Q: The target is the transcription antitermination protein NusB from a Chlamydiota bacterium: MSLNQSKFREIVYHFLFARPDSTDEVELLVKSLMHFHKTTKKNVLDAFSRYEKILSQVGKIDEAIQKTSKEYDAERITKAEKVAIELCAYEMLYDAEIPEKVAIAEAIRLTKKYGSKEGAGYVNAIMDTLYHQREAVS

The starting design is a 78-residue minibinder: EEEEEEEEIEEIEIEVEEFEDLGDEGAPLIEFLKFFIKLWKQAPGISPKKRRFLLRIVKDLASILREFGKEEKRKKRQ

The two are predicted to dock like this:
């Protein structure tokens, strides 16, 4: 039985946060996340595949985040906030099956869960701007 | 080297206990942090690269927890 989308997204979030850069690190993290989320290897590997797709676009997403951040005169984005935006911006911009309101709401939820409450407002503003400027990101 | 890493983990564990005294806010972050600390402690015999990878994750999460904890302490004093 497949995971619901919120649980799946949290596993993807953890891969983006950790950013494993070798086969050994990936194998360790896969086993660890199976245990932490009490789920199957297939589910975690599916999330890893999603993570790899996000990484293929992350350069463009990060450029858009940086441009938008300068417009809001924000000096620092935390790692927790950036990872939430990277994941959910990918979904909003490149996954036709995910409505933009869902992607924005999930970015806020992940930021509140793994980051700070103050960061959620900032994440909301960034995601909204990315949506309104979405043709420029592609 | 390994002794310095153990001291860093112990300092982080003390900070986690102090933050838990502030209430239930941050519980998912604390759960995730504790999970990786446990993995790091269970890793003697794993390559130094894997131990450093786990330590990097722990340190990043602790940094986020410190910012969360500062915000919550300020709110409680007001």
């Amino acid at each position: 039985m497949s995971l619901n989308q919120s649980k799946f997204r949290e596993i993807v979030y953890h891969f983006l946060f950790a950013r494993p850069d070798s086969t050994d690190e990936v194998e360790l993290l896969v086993k660890s996340l199976m245990h932490f989320h009490k789920t199957t290897k297939k589910n975690v590997l599916d999330a890893f595949s999603r993570y790899e797709k996000i990484l293929s676009q992350v350069g463009k997403i990060d450029e858009a985040i940086q441009k938008t951040s300068k417009e809001y005169d924000a000096e620092r984005i935390t790692k927790a906030e950036k990872v939430a935006i990277e994941l959910c911006a990918y979904e909003m911009l490149y996954d036709a099956e995910i409505p933009e309101k869902v992607a924005i709401a999930e970015a806020i939820r992940l930021t509140k869960k793994y980051g700070s409450k103050e960061g959620a407002g900032y994440v909301n503003a960034i995601m909204d701007t990315l949506y309104h400027q979405r043709e420029a990101v592609s | 080297e390994e002794e310095e890493e153990e001291e860093e983990i112990e300092e982080i564990e003390i900070e986690v206990e102090e933050f838990e005294d502030l209430g239930d806010e941050g519980a998912p972050l604390i759960e995730f942090l504790k999970f990786f600390i446990k993995l790091w402690k269970q890793a003697p015999g794993i390559s130094p690269k894997k131990r450093r990878f786990l330590l990097r994750i722990v340190k990043d999460l602790a940094s986020i927890l410190r910012e969360f904890g500062k915000e919550e302490k300020r709110k409680k004093r007001q």

A: Every structure and binding outcome here is a computed prediction, with no experimental measurement behind it.

Q: What does E71R do in the binder's helix 3?

A: It is predicted to be tolerated, and the starting sequence remains the working design. The binder's E71 sits against the target's E118, a like charge. Arginine turns this into a salt bridge and adds a hydrogen bond to the target's S116, yet the better charge match brings no clear benefit.

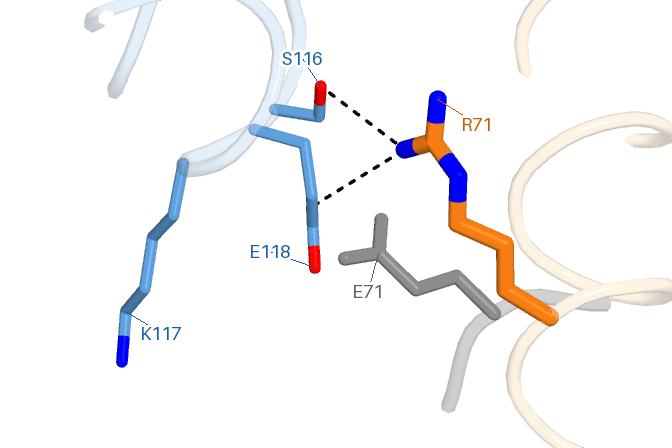
E71R beside the target's S116, K117 and E118, with the old side chain gray, the new one orange and target residues blue. The close-ups each come from a single predicted structure, whose polar contacts are dashed; only those that persist from model to model count as bonds in the text.

Q: And P28I, in helix 2?

A: Computed binding goes down sharply, so proline stays. It rests against the target's K113, whereas the isoleucine variant has no reliably placed complex. A bulkier, branched side chain may fit poorly here.

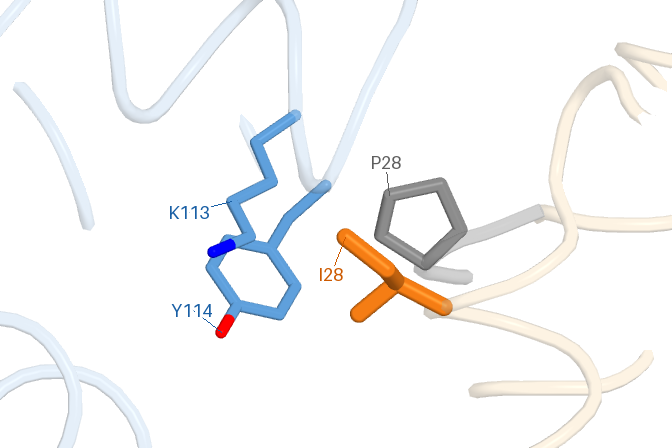
P28I with the target's K113 and Y114.

Q: How does L61I fare?

A: Computed binding holds level, and the change is not kept. Either isomer lies against the target's F17, which seems to accept both shapes. Elsewhere, the binder's F68 meets the target's G115, while the binder's E25 loses its salt bridge to K117.

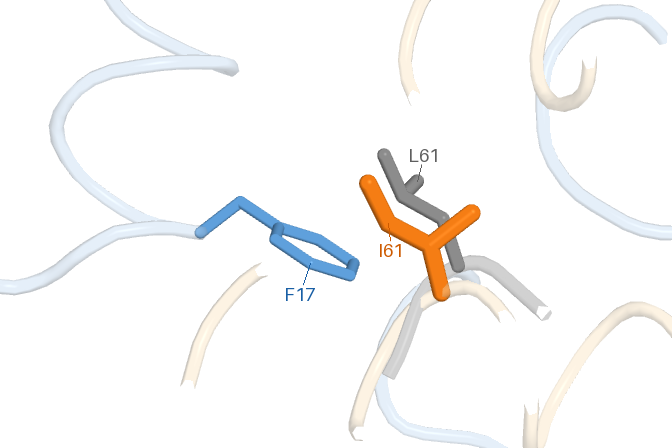
L61I next to the target's F17.

Q: What about E31W+I57V?

A: The pair is a predicted loss and is dropped. The binder's E31 originally touches the target's F36, and its I57 covers the target's A18. No dependable arrangement emerges afterwards, so the fault could lie with the large tryptophan, the shorter valine or both.

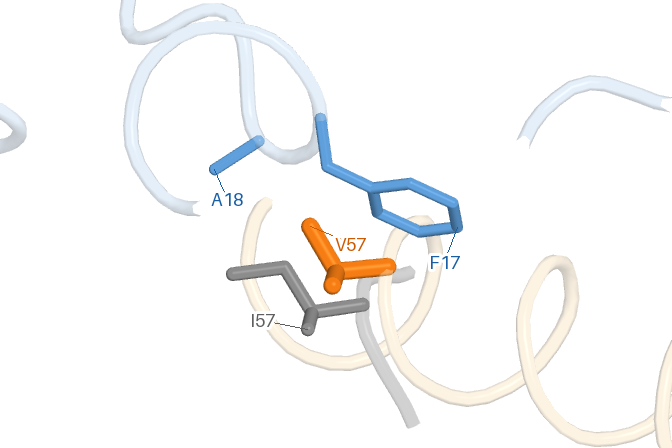
I57V with the target's F17 and A18.

Q: What happens with R56Y?

A: It is predicted to be damaging, and arginine is retained. The binder's R56 donates a hydrogen bond to the backbone of the target's A18, despite lying near the positive K79. The tyrosine complex is too uncertain to read, but that backbone bond may matter more than relieving the repulsion.

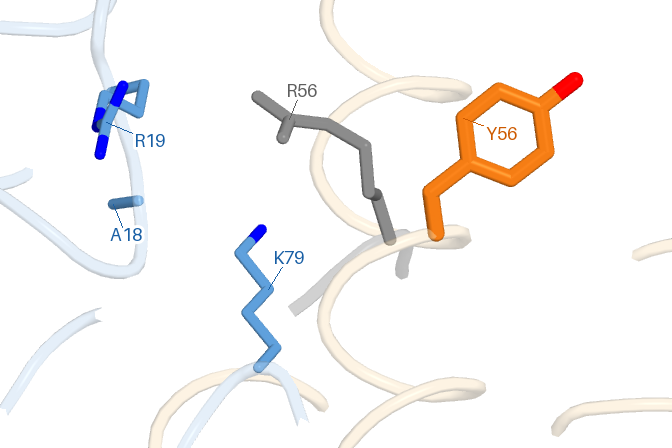
R56Y near the target's A18, R19 and K79.

Q: And F53L+R56Q?

A: This is a large predicted loss, so neither is adopted. The binder's F53 spreads over the target's A18, P20 and E25, next to the backbone bond from R56, and the variant finds no convincing placement. Losing arginine is a plausible cause, given R56Y, but the pair cannot establish that.

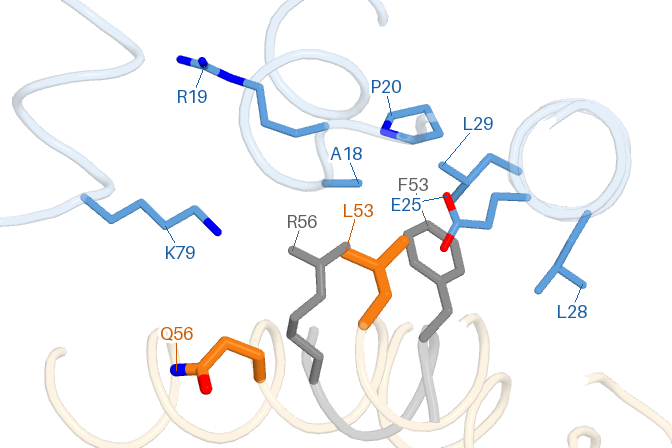
F53L+R56Q among the target's A18, R19, P20, E25, L28, L29 and K79.

Q: What does F32L do in helix 2?

A: Computed binding goes up, and L32 enters the working design. Leucine keeps phenylalanine's contacts with the target's H14 and F36 and also reaches Y114. A smaller, nonaromatic side chain may settle more easily among these rings.

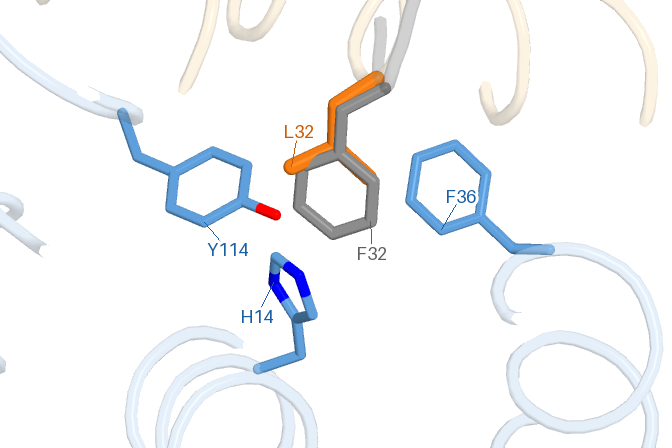
F32L with the target's H14, F36 and Y114.

Q: How about the binder's L29W?

A: It is predicted to be severely damaging and is discarded. Leucine only grazes the target's K113 and Y114. Tryptophan presses against Y13, H14, F17 and Y114, and hydrogen-bonds to the Y114 backbone. However, the binder's L32, F35 and D60 lose packing against the target's Y114, F36 and K79, respectively, and the binder's K75 nears the like-charged K117. The big ring probably gains its contacts by disturbing the surrounding fit.

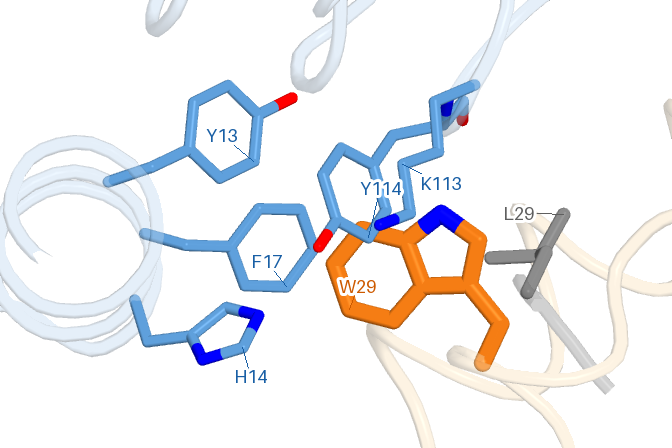
L29W among the target's Y13, H14, F17, K113 and Y114.

Q: What comes of L29M+F35Y+F53Y+E71L?

A: Computed binding falls steeply, and the set is left behind. Beforehand, the binder's L29 skims the target's K113 and Y114, its F35 lies on S32, H35 and F36, its F53 covers A18, P20 and E25, and its E71 is near E118. The variant's position is unresolved. Burying tyrosine hydroxyls could be costly, but no single change can be blamed.

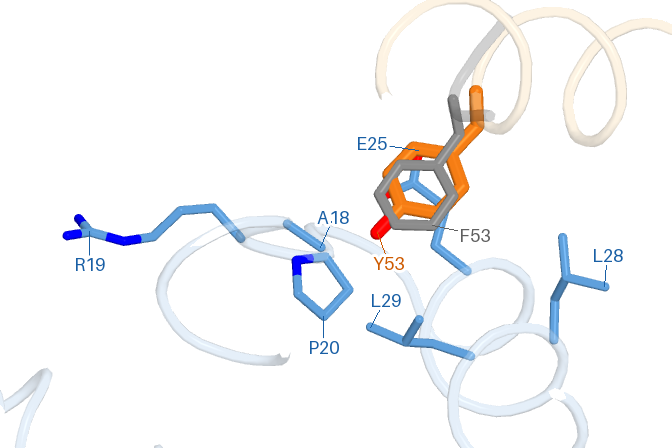
F53Y with the target's A18, R19, P20, E25, L28 and L29.

Q: And I64V+E71R?

A: Together they give a predicted gain, and both are carried forward. The binder's V64 preserves contact with the target's F17 and A80. R71 removes the repulsion with the target's E118, leans against it, forms a salt bridge with E81 and hydrogen-bonds to S116. The binder's E67 also meets the target's T78, though its E25 loses the K117 salt bridge and its L32 leaves Y114. Since E71R alone was neutral on the starting design, the benefit may come from valine or depend on the combination.

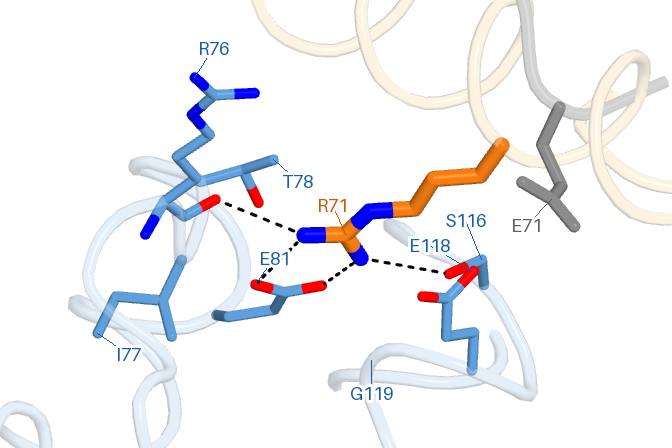
E71R with the target's R76, I77, T78, E81, S116, E118 and G119.

Q: What does the binder's L29M do alone?

A: It is predicted to be advantageous and joins the working design. Where leucine hardly reaches the target's Y114, methionine nestles against it. A slim, flexible chain seems to fill this space without the disruption seen with tryptophan. It also suggests that methionine was not the main problem alongside F35Y+F53Y+E71L.

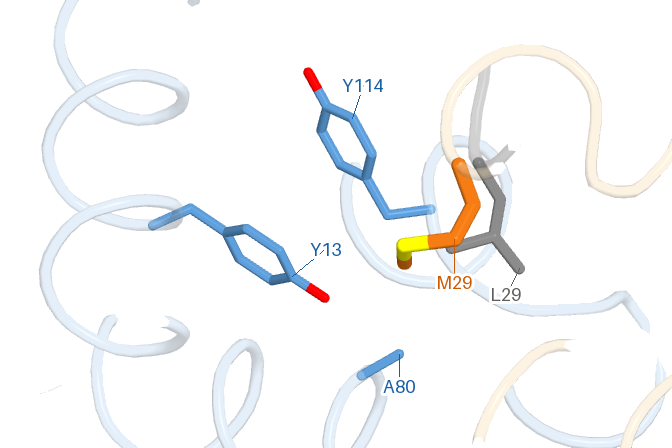
L29M near the target's Y13, A80 and Y114.

Q: How does P28S+L39V+F53L+L61I turn out?

A: Computed binding rises, and the whole set is kept. The binder's S28 retains proline's contacts with the target's K113 and Y114 and adds a hydrogen bond to the K113 backbone. V39, like the leucine it replaces, only brushes the target. L53 keeps the target's A18 and E25 but gives up P20 and L29, while I61 stays on F17.

Elsewhere, the binder's M29 reaches the target's F17 and A80, its K50 forms a salt bridge with E27, and its F68 loses Y114. The serine's bond is an appealing explanation, but the credit belongs to the group.

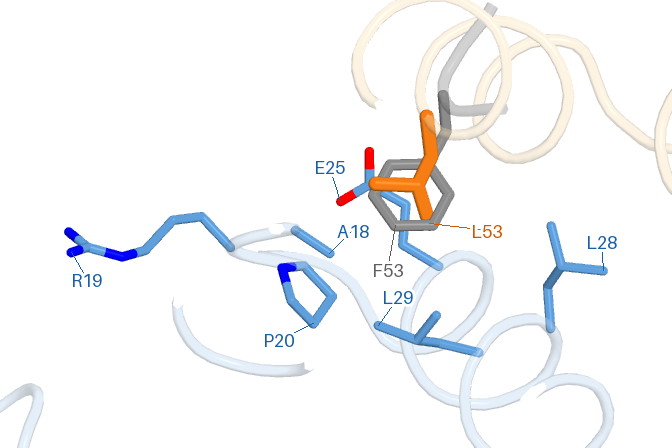
F53L with the target's A18, R19, P20, E25, L28 and L29.

Q: What about K49R+E67Q?

A: The pair is predicted to be tolerated, and the working design stands. The binder's K49 is only loosely near the target's S22, D24 and E25, while arginine settles onto S22 and E25. Q67 touches the target's T78 just as glutamate does, so that contact apparently needs no charge.

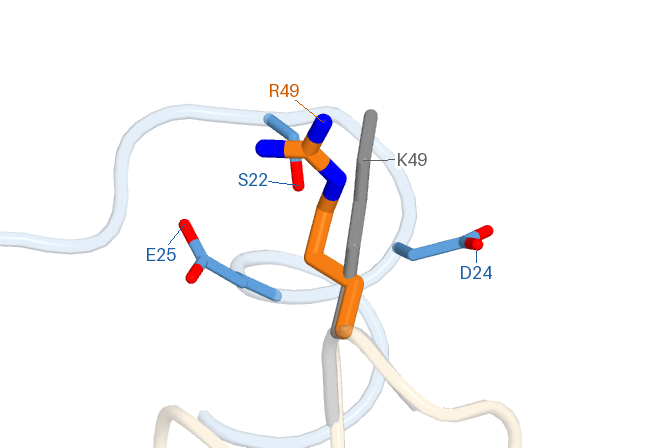
K49R beside the target's S22, D24 and E25.

Q: And reverting with L53F?

A: There is no appreciable predicted gain or loss, so leucine stays. The ring recovers the target's P20 and L29, while the binder's K50 loses its salt bridge to E27. Both hydrophobic residues seem to suit this spot, so F53L probably did not drive the earlier group's gain.

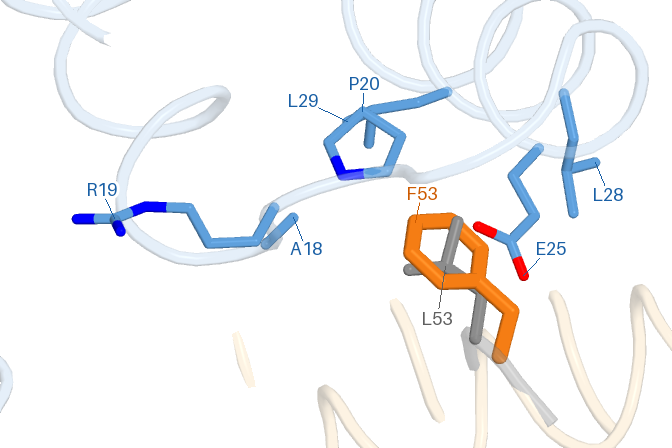
L53F with the target's A18, R19, P20, E25, L28 and L29.

Q: What does P48A+L53F do?

A: Computed binding stays about the same, and neither change is taken up. Neither proline nor alanine at binder position 48 makes lasting contact with the target. F53 again trades wider coverage for the salt bridge from the binder's K50.

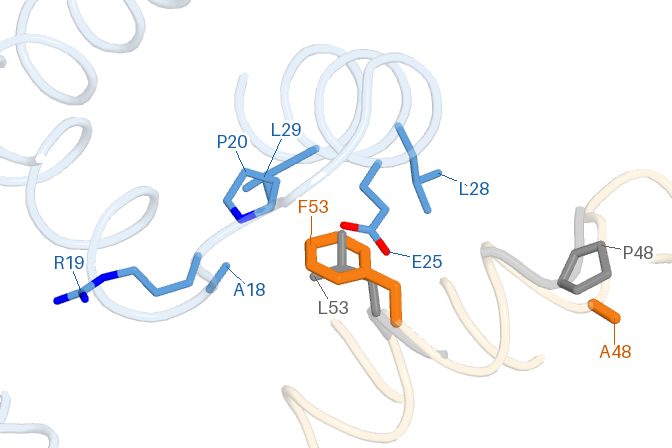
P48A+L53F, shown with the target's A18, R19, P20, E25, L28 and L29.

Q: How does K49R+K75R fare?

A: It is predicted to be neutral and is set aside. The binder's R49 again lies on the target's S22 and E25. Its K75 has only a glancing contact with the target's E118, and R75 has no persistent partner. Both positions appear peripheral.

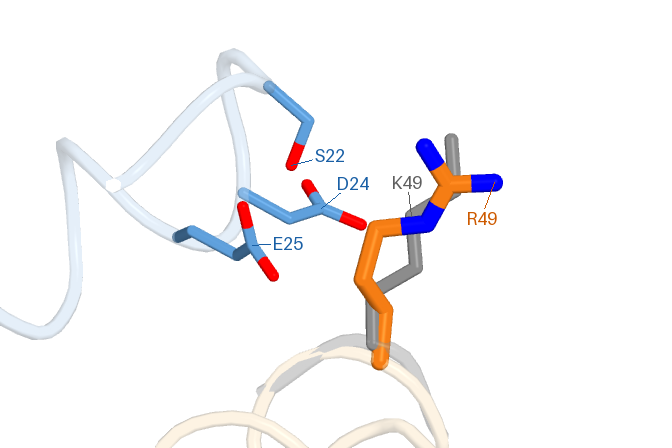
K49R near the target's S22, D24 and E25.

Q: Which design comes out best overall?

A: The one carrying P28S+L29M+F32L+L39V+F53L+L61I+I64V+E71R. Its interface is confidently modelled, and its predicted binding is far better than the start's. Its sequence is: EEEEEEEEIEEIEIEVEEFEDLGDEGASMIELLKFFIKVWKQAPGISPKKRRLLLRIVKDIASVLREFGKREKRKKRQ

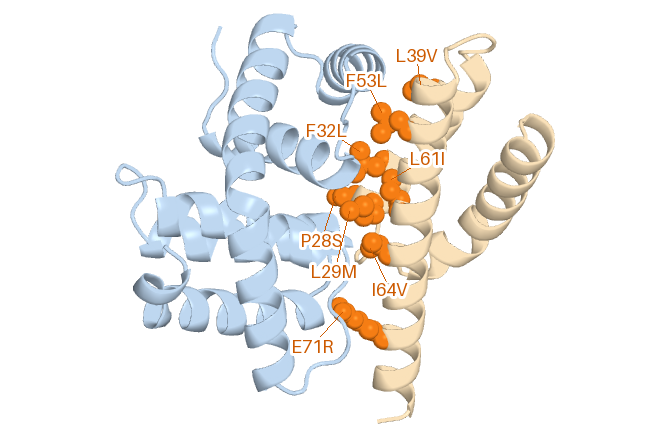
The whole final complex, with the target pale blue, the binder pale orange and side chains that differ from the start as orange spheres.

Q: What does this target want from a binder?

A: The predictions favor a hydrophobic face spread across helices 2 and 3, with side chains of carefully matched size. In helix 2, flexible M29 reaches the target's F17, A80 and Y114, and L32 fits among H14, F36 and Y114. The binder's F35 and F36 cover the target's helix from L29 to F36. In helix 3, I57, leucine or isoleucine at 61, and V64 cover the target's A18 and F17, while position 53 accepts leucine or phenylalanine.

Around that face, the predictions favor polar anchors: the binder's R56 on the backbone of the target's A18 and R19, and its D60 paired with K79. A compact residue suits binder position 28, where serine bonds to the target's K113 backbone. The binder's R71 complements the target's E81 and E118, though it helps only in combination.

The clearest things to avoid are isoleucine at binder position 28, tryptophan at 29 and tyrosine at 56. The substitutions tried at 48, 49, 67 and 75 make little predicted difference, and extra contacts offer no computed advantage when they seem to unsettle the surrounding fit.